How does a small protein hold on to a stretch of strands and loops where oily side chains alternate with charges and backbone polar groups? It has to cover the former while offering hydrogen-bond partners to the latter. Here the target is an SMP-30/gluconolactonase/LRE family protein from Actinomycetes, and the binder is a 76-residue minibinder. Every structure and outcome below comes from computation, with no affinity measured.

Target sequence: MTIEMIADGLGFTEGPAYLPDGRVAVASVSHGCVYIMDPGGGSPERIDTGGGPNGLCVGSDGSIYVAQNGGNFGADATAGPGVQVIRDGRVDFLAEGMDAPNDLVLGPDGRLWVTDTRAEMDFFHPDESKPVMAVDR

Starting binder: MKTLKVKKGDIELPAVMGRKGDMLIMTIPKPDDIDDSLILVMPAPDLDEDEEEVEELKELIKKFFPDVEVEIEEVN

The predicted pose of the binder on its target:
């Protein structure tokens, strides 16, 4: 069993996920972007999302869905809280007007289920599953 | 369900993991520079059932971070 470090220097990252083609995506909360890289290492591709992207999940078509926390944790405020999608290197919002989205998954009905962490969240309660919202993709 | 916790003293380092098959990707802040994360790839152990693989993973993490403790936690 071997652990390999494949990257650093990408800021404070969250939401690691595999793409269908075997590449890896991480959200850089502090850099306001998603990085995509080969699991064998090498230079990552950068896709600017703004704000503080957090959890990621990936559709079978390679779309990357992003829980966009916004600037609530001191990150760049160029993107507000919401759910974003990355397709072909382009970033669009699927939903806006949330408080502080943290994580998301694809549900069995094909909708995204998003954990919307409130801005006043106490860091002593890191495992929050409420409230949860469904977003059409 | 069981997860991994990585601690330096009394401070938990927030490790986040993604999985595809028998492979695991993990992002964890550097103990000496919490504004920067390491991105690690490893075989995915069966945290619930294969104690030998879990112990091997703990030892490998300690090799990267000599001053940390690695624990298994039950999560409901």
């Amino acid at each position: 069993m071997t652990i390999e470090m494949i990257a650093d220097g990408l800021g404070f990252t969250e939401g690691p996920a595999y793409l269908p083609d075997g590449r890896v995506a991480v959200a850089s909360v502090s850099h306001g972007c998603v990085y995509i890289m080969d699991p064998g290492g090498g230079s990552p591709e950068r896709i600017d999302t703004g704000g503080g992207p957090n959890g990621l999940c990936v559709g079978s078509d390679g779309s990357i869905y992003v829980a966009q926390n916004g600037g609530n944790f001191g990150a760049d405020a160029t993107a507000g809280p919401g759910v974003q999608v990355i397709r072909d290197g382009r970033v669009d919002f699927l939903a806006e007007g949330m408080d502080a989205p943290n994580d998301l998954v694809l549900g069995p009905d094909g909708r995204l289920w998003v954990t919307d962490t409130r801005a006043e969240m106490d860091f002593f309660h890191p495992d929050e599953s409420k409230p949860v919202m469904a977003v059409d993709r | 369900m069981k997860t991994l916790k990585v601690k330096k003293g009394d401070i938990e380092l927030p490790a986040v993991m993604g999985r595809k098959g028998d492979m695991l990707i993990m992002t964890i802040p550097k103990p000496d520079d919490i504004d920067d994360s390491l991105i690690l790839v490893m075989p995915a152990p069966d945290l619930d059932e294969d104690e030998e693989e879990v112990e091997e993973l703990k030892e490998l993490i300690k090799k990267f971070f000599p001053d940390v403790e690695v624990e298994i936690e039950e999560v409901n």

Substitutions are always in the binder. Each design is built on and compared with the parent, the best design so far.

Comment on whether D36→F, L40→V and L60→K favour or disfavour predicted binding.

Prediction: They strongly disfavour it, and no reliable pose emerges. In the parent, loop residue D36 hydrogen-bonds to the backbone of target G9, L10 and G11, which a phenyl ring cannot do. Strand residue L40 and helix residue L60 both cover target I3, so a shorter side chain and a charged one may also weaken that oily patch.

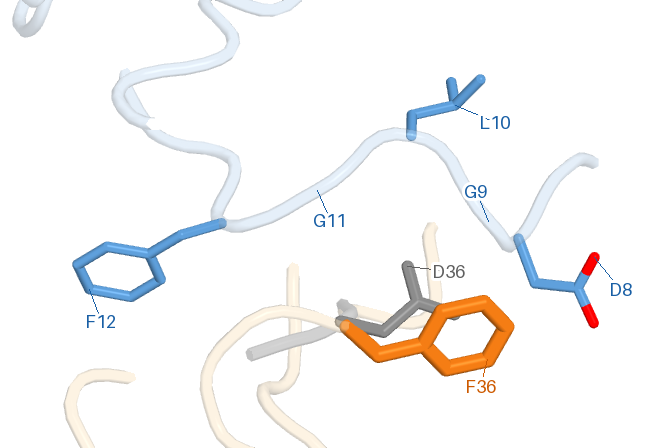
D36→F beside target D8 through F12, with the old side chain gray, the new one orange and target residues blue. Throughout, dashed lines are the polar contacts of just the one model drawn; some don't hold up in repeat predictions, and the text doesn't count them.

Verdict on P45→F, E56→L and L57→I?

Prediction: Detrimental. Among these helix positions, L57 rests against target M1 and I3, whereas I57 finds no lasting contact. Neither does F45, and L56 only grazes the target. The added hydrophobic groups apparently fail to replace the lost packing.

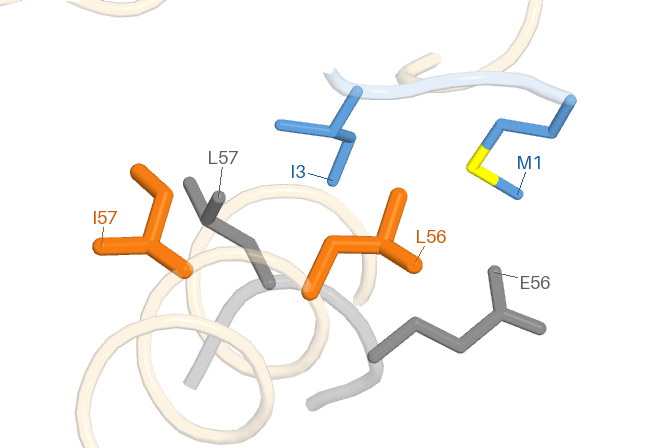
L57→I and E56→L near target M1 and I3, with the old binder laid onto the new pose.

Do K20→E, M23→R and I25→V leave the modelled affinity intact?

Prediction: No, affinity actually increases. On the binder's strands, R23 settles against target Y18, which methionine only brushed, and V25 adds target A17 to its neighbours P16, Y18 and V24. E20 stays on Y18 but gives up lysine's hydrogen bonds to the backbone of target L19 and P20. A closer fit around Y18 may explain the gain, and this design becomes the parent.

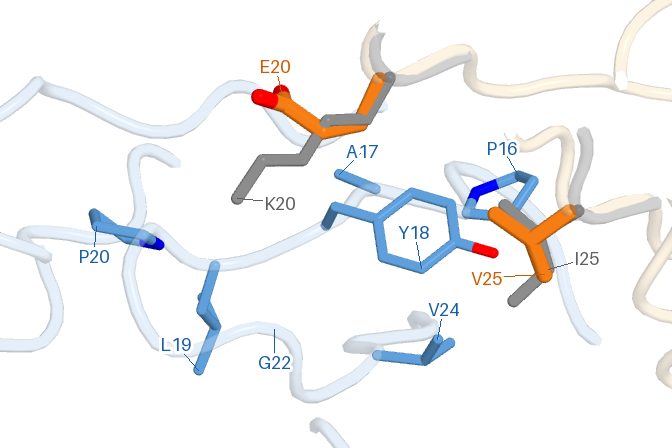
I25→V and K20→E beside target P16 through P20 and V24.

Comment on whether E20→S, L40→W and E56→F favour or disfavour predicted binding.

Prediction: They do neither, so the parent stays. S20 still touches target Y18, and W40 adds target E4 to leucine's contacts with I3 and M5. F56, however, loses glutamate's hydrogen bond to the backbone of target M1. Gains and losses may cancel.

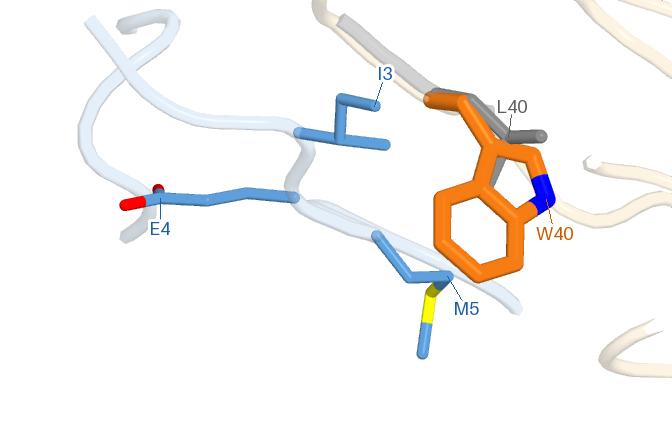
L40→W beside target I3, E4 and M5.

Verdict on P29→V and L38→Y?

Prediction: Neutral, and neither is kept. In the loop, valine leans on target F12 as proline does. Y38 makes firmer contact with target M5 than leucine, but elsewhere binder T27 loses a hydrogen bond to target T13.

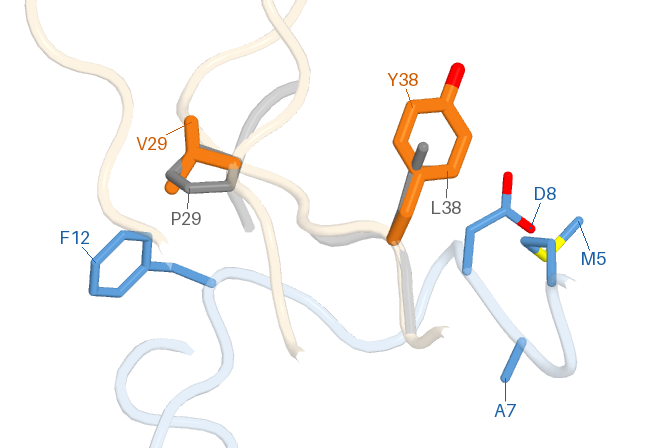
L38→Y and P29→V with target M5, A7, D8 and F12.

Do V25→L and I39→K leave the modelled affinity intact?

Prediction: No, affinity drops sharply, and the binder's placement becomes uncertain. Strand residue I39 sits among target I6, A7, V26 and M37, where burying a lysine charge would probably be costly. The larger L25 might also crowd target P16 and Y18.

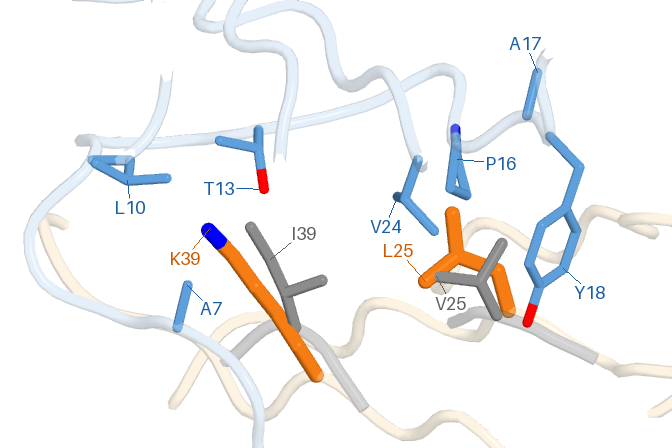
I39→K and V25→L laid onto the parent's pose, near target A7, L10, P16, Y18 and V24.

Comment on whether E20→Q, K30→L and I39→L favour or disfavour predicted binding.

Prediction: They strongly disfavour it. Q20 and L39 keep their predecessors' contacts, but loop residue L30 cannot form lysine's salt bridge with target D8. Binder T27 also loses its hydrogen bond to the backbone of target T13. These losses are plausible causes, though leucine's different branching at 39 could matter too.

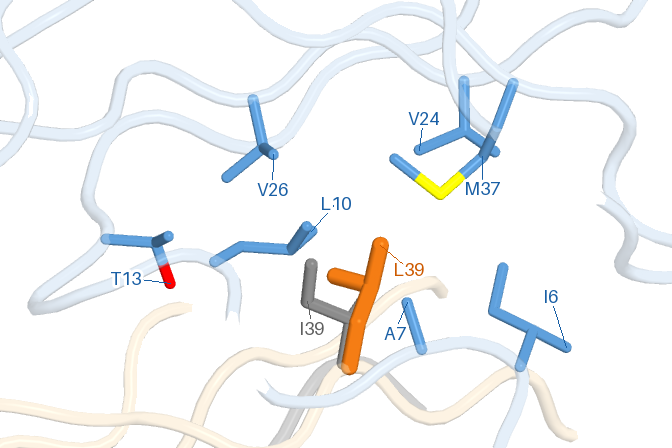
I39→L among target I6, A7, V24, V26 and M37.

Verdict on V16→T and P45→S?

Prediction: Beneficial, and both are carried forward. Strand residue V16 lies against target P16, while T16 contacts target E14 and hydrogen-bonds to the backbone of G15. Threonine resembles valine in shape but has a hydroxyl, which likely suits this loop. S45 loses proline's faint touch on target M1, so any help from it would be indirect.

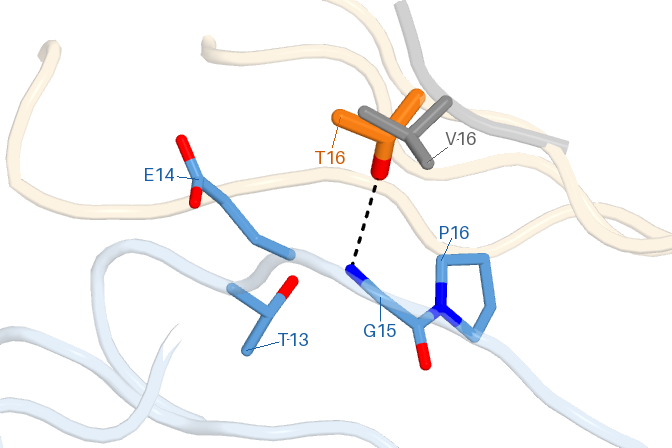
V16→T beside target T13, E14, G15 and P16.

Do R23→L and P43→Y leave the modelled affinity intact?

Prediction: No, affinity falls steeply. L23 meets target Y18 as arginine does, and Y43, at a strand's end, skims target T2 as proline does. The contacts leave the fall unexplained.

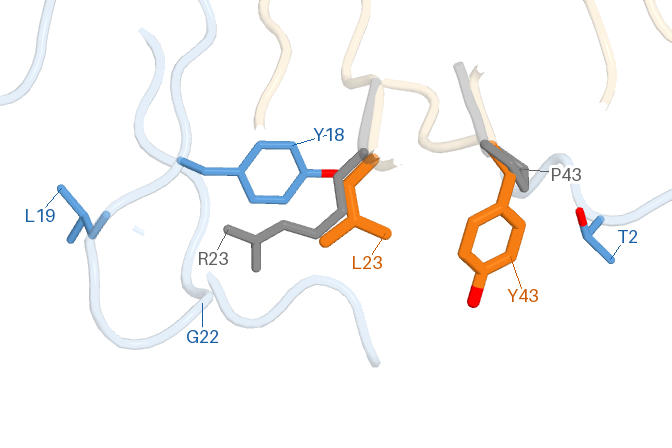
R23→L and P43→Y with target T2, Y18, L19 and G22.

Comment on whether R23→A and L57→I favour or disfavour predicted binding.

Prediction: They strongly disfavour it, although A23 still reaches target Y18 and I57 still reaches target I3. Arginine's long, charged side chain may suit the tyrosine ring better than a nonpolar one. Yet L57→I also appears in an earlier weaker design, so the blame cannot be assigned.

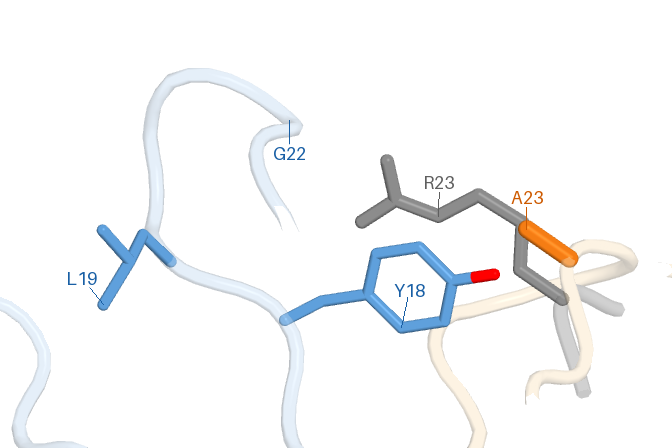
R23→A beside target Y18, L19 and G22.

Verdict on G18→V, D35→Q and V41→H?

Prediction: Severely detrimental, despite new contacts. Strand residue V18 reaches target P16, A17 and Y18, while binder V25 loses P16. Loop residue Q35 keeps its backbone bond to target F12. H41 stays paired with target E4 and adds target P39, but its polar ring may suit neighbouring I6 less well than valine does.

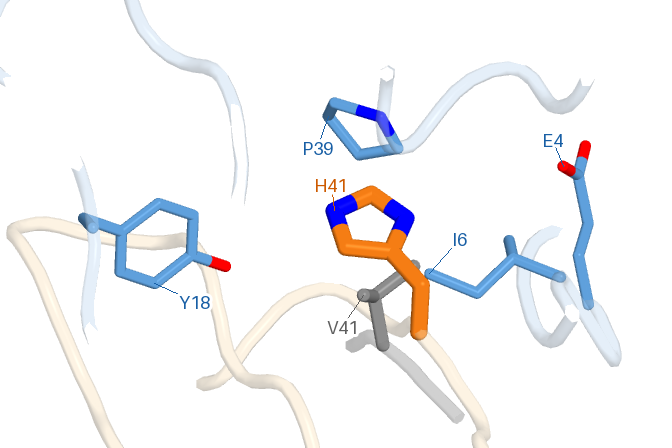
V41→H among target E4, I6, Y18 and P39.

Do T27→A, D35→F and I39→W leave the modelled affinity intact?

Prediction: No, affinity drops greatly. Strand residue T27 hydrogen-bonds to the backbone of target T13, whereas A27 loses touch with the target. F35 gains packing against target F12, and W39 trades target I6 packing for L10 and P16. Binder T16 also loses its hydrogen bond, suggesting that the added bulk disturbs the fit along this loop.

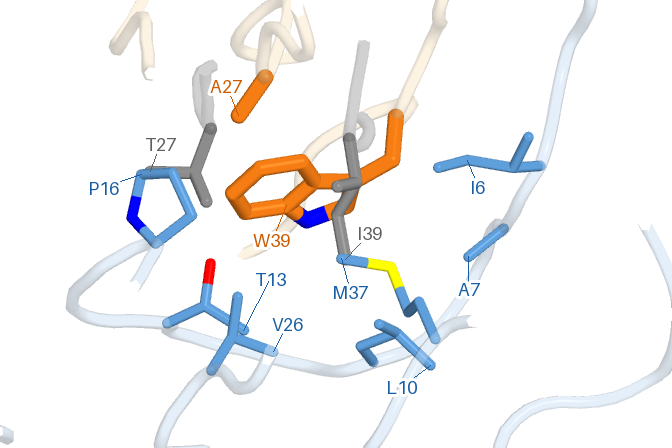
I39→W and T27→A among target I6, L10, T13, P16, V26 and M37.

Comment on whether T16→Y, D35→V and E53→F favour or disfavour predicted binding.

Prediction: They disfavour it. Y16 spreads over target F12, E14 and P16, exchanging the G15 backbone bond for one to E14. V35 keeps its backbone bond to F12, and helix residue F53 gains packing on target M1 and I3. Binder P14 leaves F12, but the contacts give no clear cause.

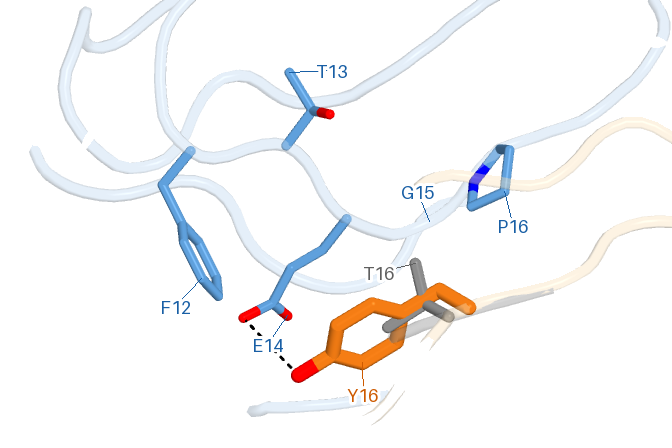
T16→Y beside target F12 through P16.

Verdict on E20→R, L38→A and E56→R?

Prediction: Detrimental. R20 recovers the starting lysine's hydrogen bonds to the backbone of target L19 and P20, A38 contacts target M5, and R56 contacts target M1. The extra contacts do not account for a loss. One possibility is that a positive charge at 20 sits poorly near the binder's own R23.

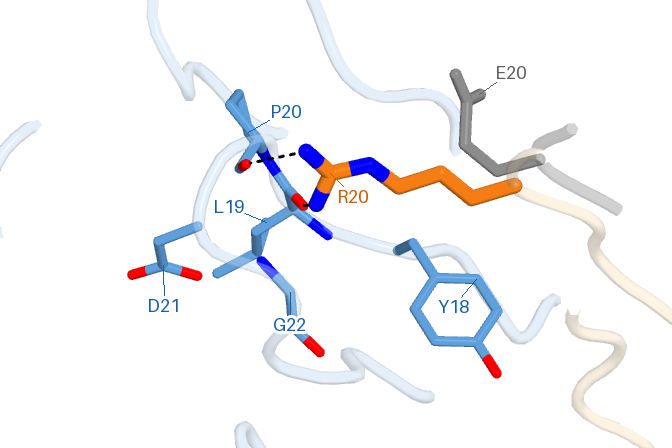
E20→R beside target Y18 through G22.

Do L40→M, E53→D and L57→Y leave the modelled affinity intact?

Prediction: No, affinity is much lower. M40 reaches target I3 as well as M5, Y57 stays on I3, and the shorter D53 loses a marginal contact with target T2 and I3. Such modest changes hardly explain the drop, so the binder's own packing may be involved.

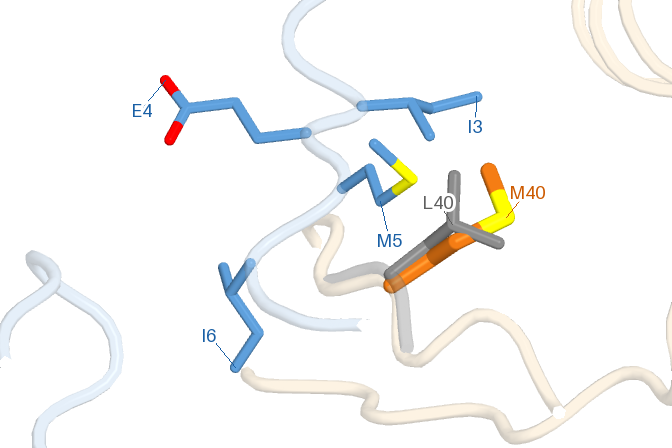
L40→M beside target I3 through I6.

Comment on whether T27→K, D36→L and V41→F favour or disfavour predicted binding.

Prediction: They strongly disfavour it, leaving no dependable pose. The substitutions remove the hydroxyl that binds the backbone of target T13 and the carboxylate that binds the backbone of target G9 and L10. Phenylalanine may also be too large beside target I6. Any of these could contribute.

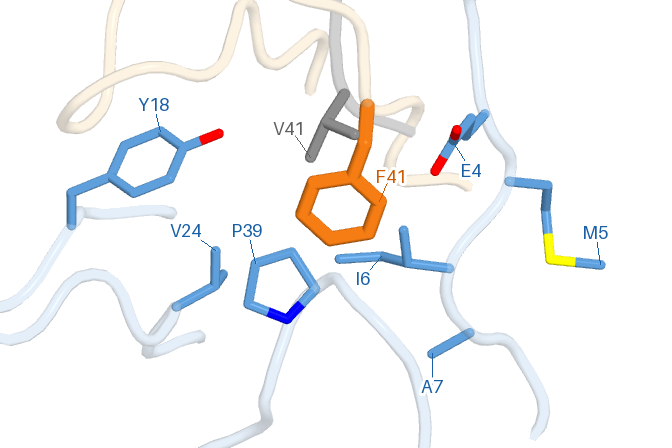
V41→F laid onto the parent's pose, near target E4, I6, Y18 and P39.

Verdict on E20→D, E53→R and F64→K?

Prediction: Beneficial, and all are kept. From the helix, R53 hydrogen-bonds to target T2, which glutamate only grazes. K64 lies more firmly against target M5 than phenylalanine, presumably using its hydrocarbon stem, and D20 stays on target Y18. Binder T27 regains a bond to target T13, although K30 no longer rests on target D8. Added positive charge may also suit this acidic target.

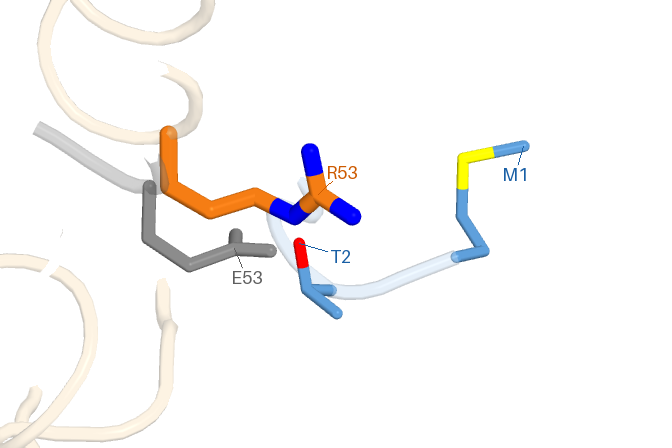
E53→R beside target M1 and T2.

This last design is the best overall, with a confidently modelled interface and a far better prediction than the start. It carries V16→T, K20→D, M23→R, I25→V, P45→S, E53→R and F64→K.

Final binder: MKTLKVKKGDIELPATMGRDGDRLVMTIPKPDDIDDSLILVMPASDLDEDEERVEELKELIKKKFPDVEVEIEEVN

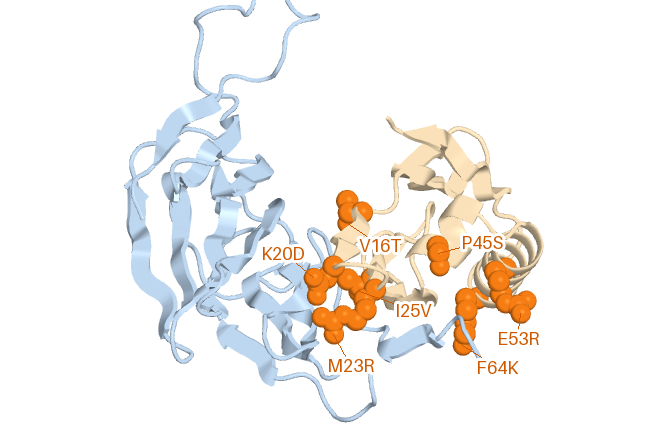
The final complex, with the target pale blue, the binder pale orange and side chains that differ from the start as orange spheres.

What does this target want? Since the substitutions come in groups, preferences at single positions are inferences. The predictions favour a binder strand that pairs with the backbone of target E4, I6 and A7, using the branched hydrophobic residues I39 and V41. Along the target's G9 to P16 loop, they favour small polar side chains: T16, T27, D35, D36 and S37. Around target Y18, they favour an acid at 20, arginine at 23 and a compact valine at 25. Toward the target's N terminus, they favour L57 on I3, with long basic residues at 53 and 64 reaching T2 and M5.

The predictions argue against charge or extra bulk at 39 and 41, nonpolar replacements for R23, and the loss of hydrogen-bonding groups at 27, 35 and 36. Positions 29, 38 and 40 tolerate some change, but extra contacts alone repeatedly fail to improve predicted binding.